# Substitutions in a minibinder against an HxlR family regulator

The binder covers a largely helical surface, rich in charged side chains and bordered by loops. The target is a DNA-binding HxlR family transcriptional regulator from Actinomycetota, or possibly one domain of it.

Target sequence: MTHATGPGSYTGYCPQVQFAAELIGRRWTAAIIGVLTDLGHARFKDIRCRVPGLSDRLLADRLEELEGIGVVAQCPDAIGYSITEKGRELGPILCQLAAWSDRWSTELGDRPGRRAS

Starting binder, 93 residues: NDRPFSEEDEAAEEELVRIFRADPEAKQRFLSIVREAARRDPKRKAWVDEYAEAAIDAGEPGHVLARSGLAGQGPHPREMLRAVREFLRRRRQ

Modelled complex:
Amino acid sequence: MTHATGPGSYTGYCPQVQFAAELIGRRWTAAIIGVLTDLGHARFKDIRCRVPGLSDRLLADRLEELEGIGVVAQCPDAIGYSITEKGRELGPILCQLAAWSDRWSTELGDRPGRRAS
Amino acid sequence: NDRPFSEEDEAAEEELVRIFRADPEAKQRFLSIVREAARRDPKRKAWVDEYAEAAIDAGEPGHVLARSGLAGQGPHPREMLRAVREFLRRRRQ
């Protein structure tokens, strides 16, 4: 893999992209990362109130998963969760996804001269 | 059960905090229930062993219920408040 010299080098499936896409595509994961990126450190209650509709069970499950891969961390002397350096690297990626979504998801509905449908 | 945290759950959580501050035995009963719930999952057990009491003391017994696995299998703070009150009632007898 380290010898790959072309754009993408290979046609088709990339396991690394697939893994990352499935990780950040799990329900609520991007929202939790977004909240923690904004706050730096947040208690469970603070995350709960910033994501309407998120149950405590799902929040806990997602936080456990994100801890397990090192995206968030908890320490005993500061009740709550912090985004890690690894997790902060996802922030710009999520911002690019949001920008893409804003640009393209509405263009089909209001694209000049091309009917949204 | 994925029920969103309601205002009634928030009020029950606050009442649990008041009870545990006034009655350490009630807190220890709650911790016993939480530890038993987490027993079979090593990650949940590790979290509970290290963090649960501190989280309760910081006012977040609902967080503890969720991390132990209890919230996903039944009790929200309202149900736990009823259980703790029943424990206290029986102890007086």
């Amino acid at each position: 893999m380290t010898h790959a010299t072309g754009p993408g080098s290979y046609t088709g499936y990339c396991p690394q992209v697939q893994f990352a896409a499935e990780l950040i595509g799990r329900r609520w994961t991007a929202a939790i990362i977004g909240v923690l990126t904004d706050l730096g450190h947040a208690r469970f209650k603070d995350i709960r109130c910033r994501v309407p509709g998120l149950s405590d069970r799902l929040l806990a499950d997602r936080l456990e998963e994100l801890e397990g891969i090192g995206v968030v961390a908890q320490c005993p002397d500061a009740i709550g969760y912090s985004i890690t350096e690894k997790g902060r690297e996802l922030g710009p990626i999520l911002c690019q996804l949001a920008a893409w979504s804003d640009r393209w998801s509405t263009e089909l509905g209001d694209r000049p001269g091309r009917r949204a449908s | 059960n994925d029920r969103p945290f309601s205002e009634e759950d928030e009020a029950a959580e606050e009442e649990l905090v008041r009870i545990f501050r006034a009655d350490p035995e009630a807190k220890q009963r709650f911790l016993s229930i939480v530890r038993e719930a987490a027993r079979r999952d090593p990650k949940r057990k590790a979290w509970v062993d290290e963090y649960a009491e501190a989280a309760i003391d910081a006012g977040e017994p609902g967080h503890v219920l969720a991390r132990s696995g209890l919230a996903g299998q039944g009790p929200h703070p309202r149900e736990m408040l009823r259980a703790v009150r029943e424990f206290l009632r029986r102890r007086r007898q």

All structures and binding changes here are computed, and none is measured. Each design is built on the best design so far and compared with it. Substitutions always refer to the binder.

## Design 1

What does D2→I/Y51→T/A54→G do?

Prediction: The modelled interaction gets weaker. In the opening loop, I2 lies against target S55 and R57 but cannot keep aspartate's salt bridge to R57. In helix 3, the shorter T51 gives up tyrosine's hydrogen bond to the target Q74 backbone and its packing against Q74 and P76. Position 54 still only grazes target I79. Either loss could matter, as could glycine loosening the helix.

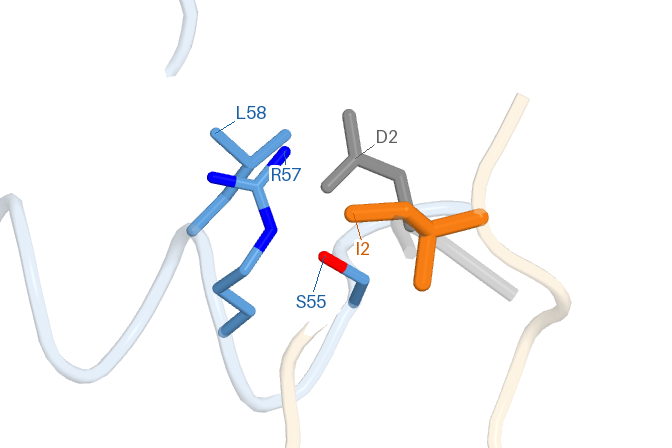
D2→I beside target S55, R57 and L58, with the old side chain gray, the new one orange and target residues blue. Only one of the repeated predictions is pictured each time, with dashes for its possible hydrogen bonds; the text follows the consensus of the predictions, so the two can differ.

## Design 2

How does L88→E, in helix 5, affect binding?

Prediction: Binding is predicted to improve, and E88 is carried forward. Neither leucine nor glutamate makes lasting contact with the target, so the interface offers no explanation.

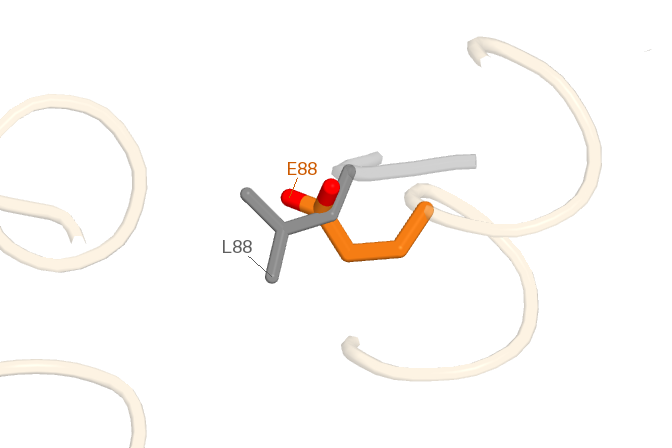
L88→E, with no target residue close enough to draw.

## Design 3

What follows from R3→E/Y51→N/F87→R?

Prediction: Predicted binding is essentially unchanged, and the set is not kept. N51 trades ring packing against target Q74 for a hydrogen bond to it, perhaps an even exchange. Loop position 3 brushes target S55 as before, and position 87 in helix 5 has no stable partner.

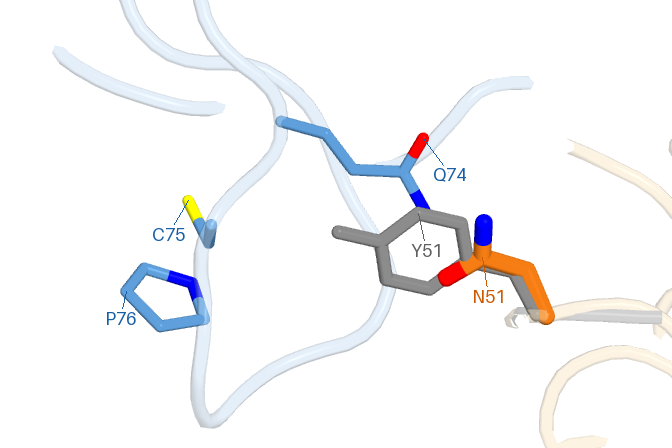
Y51→N near target Q74, C75 and P76.

## Design 4

How does the binder fare with D41→R/M80→R?

Prediction: It is far less likely to bind, by the model, and has no reliable placement. Loop residue D41 sits near the like charge of target E64, so arginine might seem a natural fit. However, M80 in helix 5 has no lasting target contact and may support the binder's fold. The two effects cannot be separated.

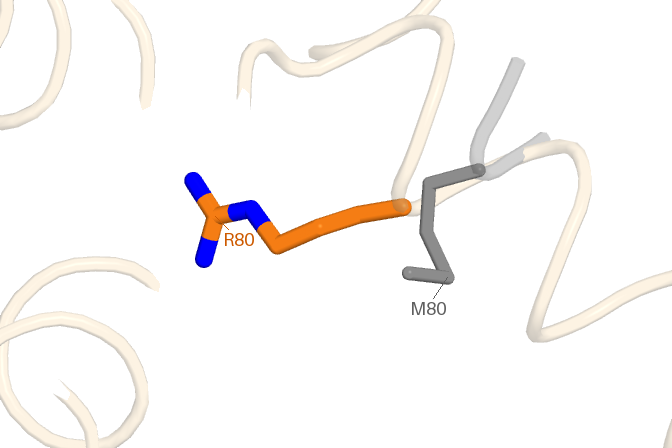
M80→R overlaid on the earlier pose, with no target residue within drawing range.

## Design 5

What does R3→E do alone?

Prediction: The modelled interaction stays about the same, and R3 remains. Either side chain only skims target S55, which probably explains why reversing the charge matters little.

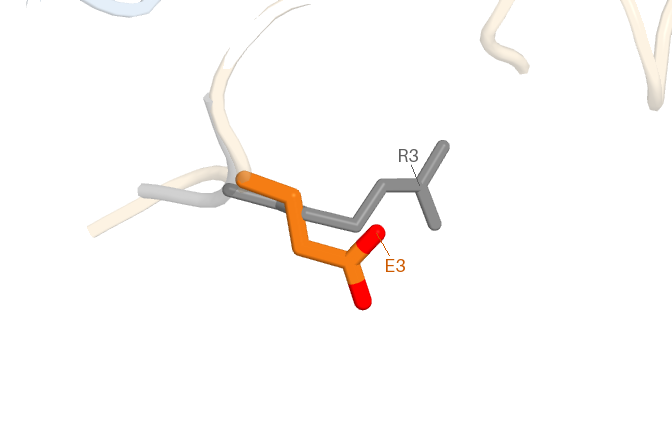
R3→E, with no target residue near enough to show.

## Design 6

What is the effect of Y51→N/H76→R?

Prediction: The pair is expected to reduce affinity. N51 again hydrogen-bonds to target Q74, and binder P4 and W47 gain packing against target G53 and Q74. Loop position 76 has no stable target contact either way. These contacts do not account for the decline.

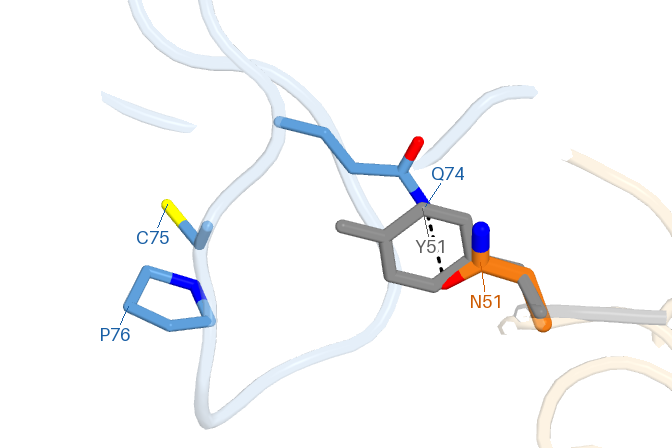
Y51→N beside target Q74, C75 and P76.

## Design 7

How does R3→E/E50→R/G62→S perform?

Prediction: Predicted binding is reduced. In helix 4, where glycine just reaches target D56, S62 rests on target F44 and hydrogen-bonds to R48. But the binder shifts: its E10 gains a salt bridge to R48, while its K43 leaves target E64 and its W47 loses a hydrogen bond to Q74. Position 3 still grazes target S55. R50 in helix 3 has no lasting partner, though its reversed charge might contribute to the shift.

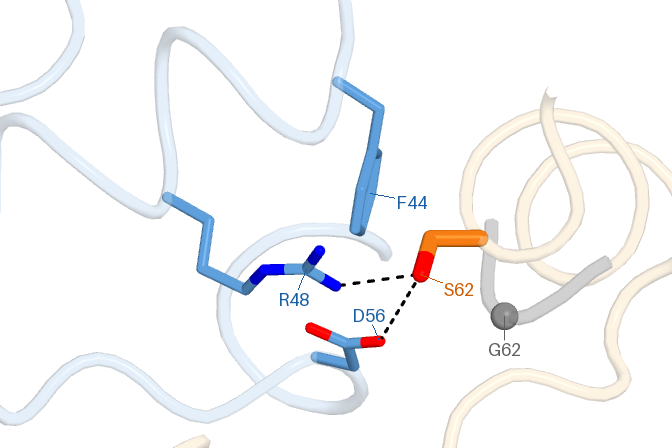
G62→S among target F44, R48 and D56.

## Design 8

What happens with D2→N/G59→F/A66→E?

Prediction: The modelled interaction gets much weaker, with no dependable pose. N2 lacks the charge that pairs with target R57. F59 adds bulk to a loop near target K45, and E66 puts an acid where helix 4 rests against target D56. Any of these could be responsible.

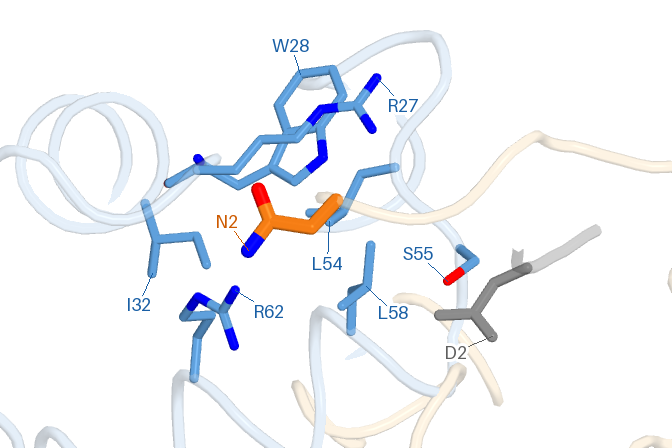
D2→N overlaid on the earlier pose, with target residues including L54, S55 and L58.

## Design 9

What comes of R3→N/K43→E/A54→L?

Prediction: The set is predicted to impair binding severely, leaving the placement uncertain. K43 in helix 3 lies against target E64, which could repel a glutamate. Leucine at 54 might crowd target I79. Position 3, barely reaching target S55, seems the least likely cause.

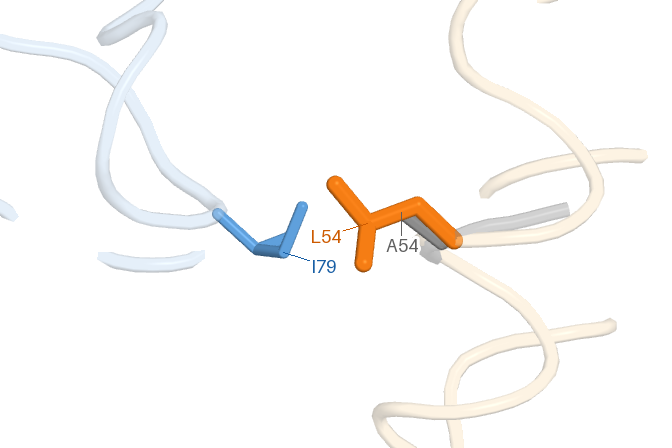
A54→L overlaid on the earlier pose, beside target I79.

## Design 10

How does E13→W, in helix 1, change binding?

Prediction: Expected affinity falls sharply, and no convincing pose emerges. E13 forms salt bridges with target K45 and R48 in the starting design, though it only brushes R48 in the best design so far. Tryptophan may be too bulky here, or the acid may matter near this basic patch.

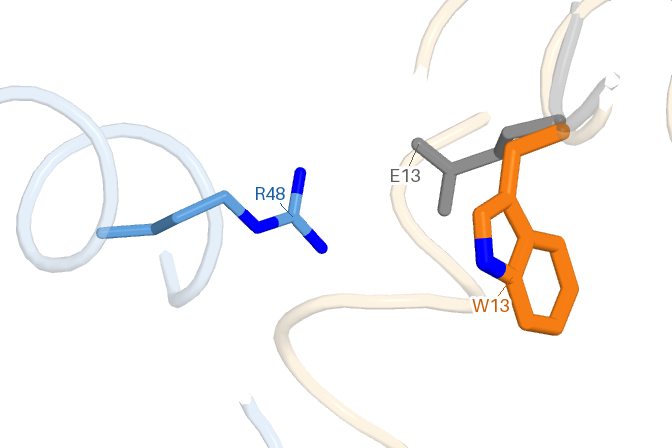
E13→W overlaid on the earlier pose, near target R48.

## Design 11

What does W47→Q/G72→A do?

Prediction: Predicted binding is greatly reduced, and the binder's position becomes unreliable. W47 in helix 3 hydrogen-bonds to target Q74. Glutamine could also donate such a bond but lacks the broad, rigid ring. G72 has no stable target contact, yet its loop may need glycine's flexibility, so the cause stays open.

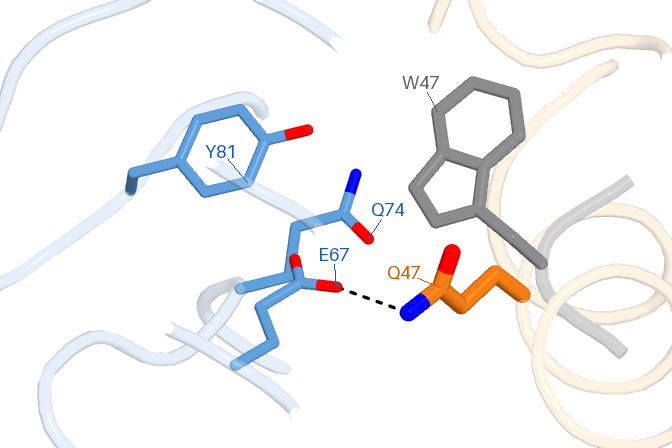
W47→Q near target E67, Q74 and Y81.

## Design 12

What is the effect of A22→E, in helix 1?

Prediction: Expected affinity holds roughly level, and A22 stays. Neither residue engages the target, consistent with a tolerant position outside the interface.

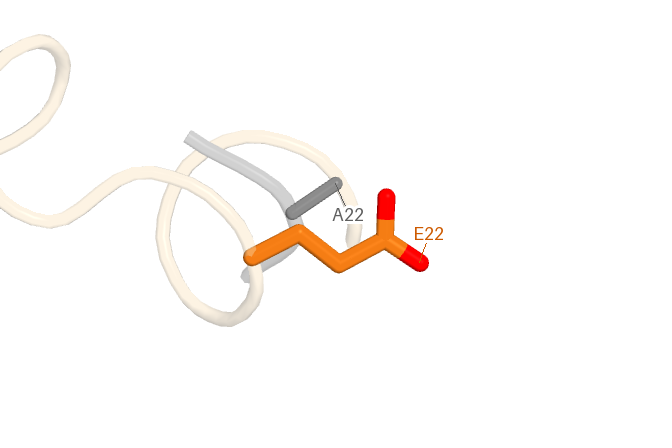
A22→E, with no target residue in drawing range.

## Design 13

How does the binder respond to D2→G/A66→H?

Prediction: By the model, binding becomes much less likely, with no trustworthy pose. Glycine removes the side chain that pairs with target R57, while histidine may not fit where alanine meets target D56. Both designs that alter positions 2 and 66 together fare badly, but neither separates them.

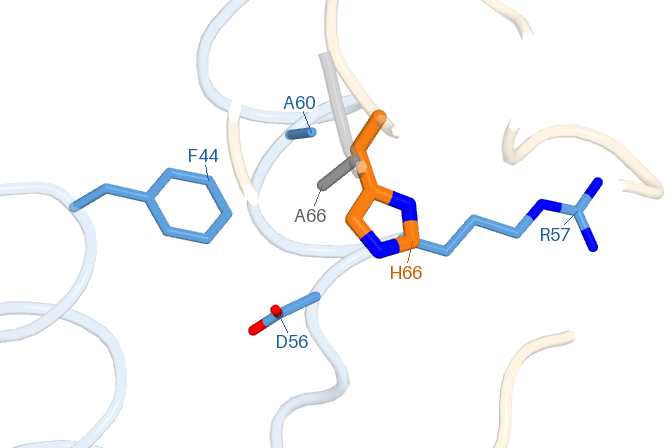
A66→H among target F44, D56, R57 and A60.

## Design 14

What follows from R3→E/Y51→N/G62→S?

Prediction: The modelled interaction gets stronger, and all three substitutions are carried forward. The small hydroxyl of S62 adds a hydrogen bond to target R48. N51 touches target A78 where tyrosine lay against Q74, and E3 still skims S55. S62 is a plausible contributor, since design 3 shares the other two substitutions without a gain. However, that design also carries F87→R, and S62 does not ensure a gain in design 7.

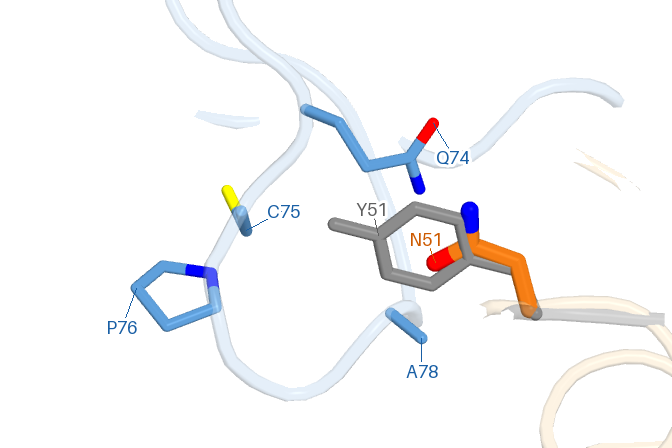
Y51→N near target Q74, C75, P76 and A78.

## Design 15

What does H63→Y, in helix 4, do?

Prediction: It is expected to reduce affinity greatly. Tyrosine keeps histidine's packing against target F44 and Y81 and its hydrogen bond to Y81, and also reaches I79. Binder G59 gains a backbone hydrogen bond to target K45. Yet binder S62 loses its bond to R48, and binder A66 leaves F44. The larger ring probably pushes its neighbors out of place.

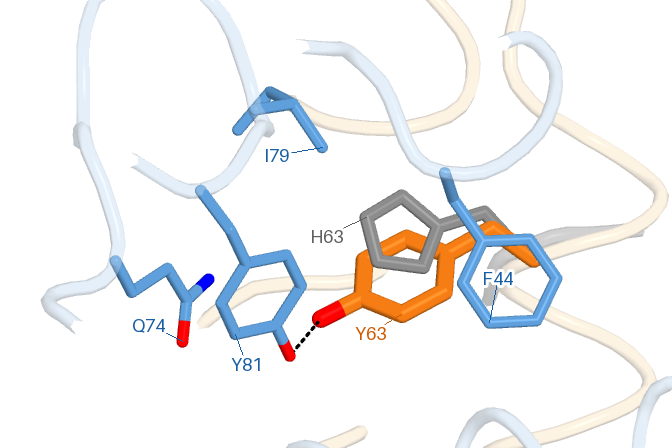
H63→Y among target F44, Q74, I79 and Y81.

## Design 16

How does P75→R/E79→D affect binding?

Prediction: Predicted binding is improved, and both substitutions are kept. Neither loop position 75 nor position 79 in helix 5 makes lasting target contact, before or after. An effect on the binder's own shape is possible, but the contacts give no reason.

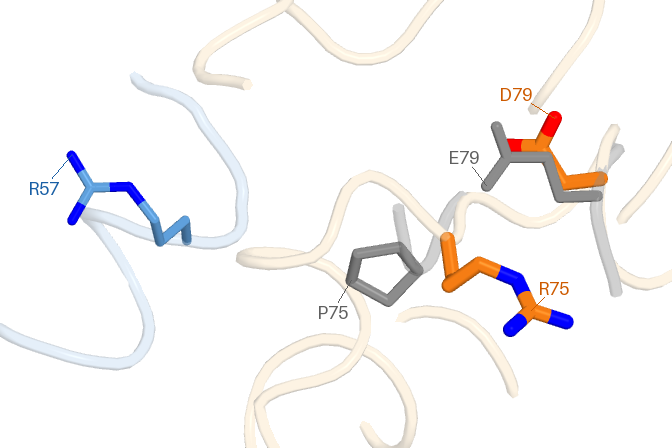
P75→R/E79→D, with target R57 nearby.

## Design 17

What happens with Q28→E/H76→R?

Prediction: The modelled interaction is about as strong as before, and the pair is not kept. Position 28 in helix 2 and loop position 76 have no stable target partners, which may be why little changes.

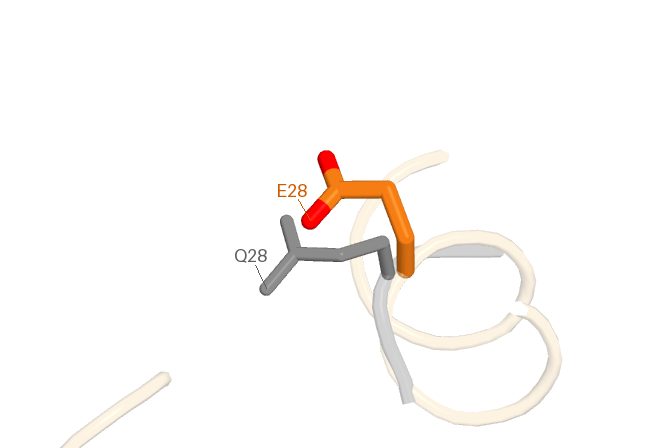
Q28→E, with no target residue close enough to show.

## What this target wants from a binder

Design 16 is the best overall, with a confidently modelled interface and far better predicted binding than the start. It carries R3→E/Y51→N/G62→S/P75→R/E79→D/L88→E.

Final sequence: NDEPFSEEDEAAEEELVRIFRADPEAKQRFLSIVREAARRDPKRKAWVDENAEAAIDAGEPSHVLARSGLAGQGRHPRDMLRAVREFERRRRQ

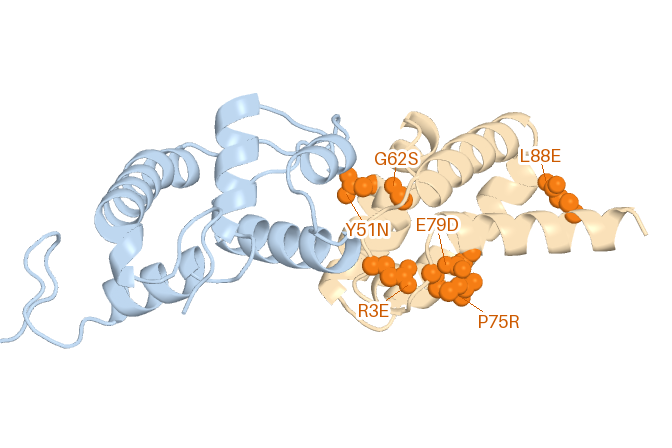
The final complex, with the target pale blue, the binder pale orange and side chains that differ from the start as orange spheres.

The predictions favor a closely fitting helix 4. Its small S62 hydrogen-bonds to target R48, H63 sits against F44 and Y81, and compact A66 meets F44 and D56. Its R67 pairs with target E67 and hydrogen-bonds to Y81.

Around this core, the favored design places acids opposite target arginines, with binder D2 at R57 and E60 at R43. Binder K43 lies against target E64, while W47 and N51 donate or share hydrogen bonds with Q74. Nonpolar binder F5 and A58 rest on target R48 and I79. Several of these binder positions are never varied, so their roles rest on contacts alone.

The clearest substitutions to avoid are H63→Y and E13→W, each sharply reducing predicted binding on its own. Combined substitutions also suggest caution about removing the acid at 2, enlarging 66, making 43 acidic or replacing W47. Finally, the predictions favor substitutions at some positions without lasting target contact, so contacts alone are an incomplete guide.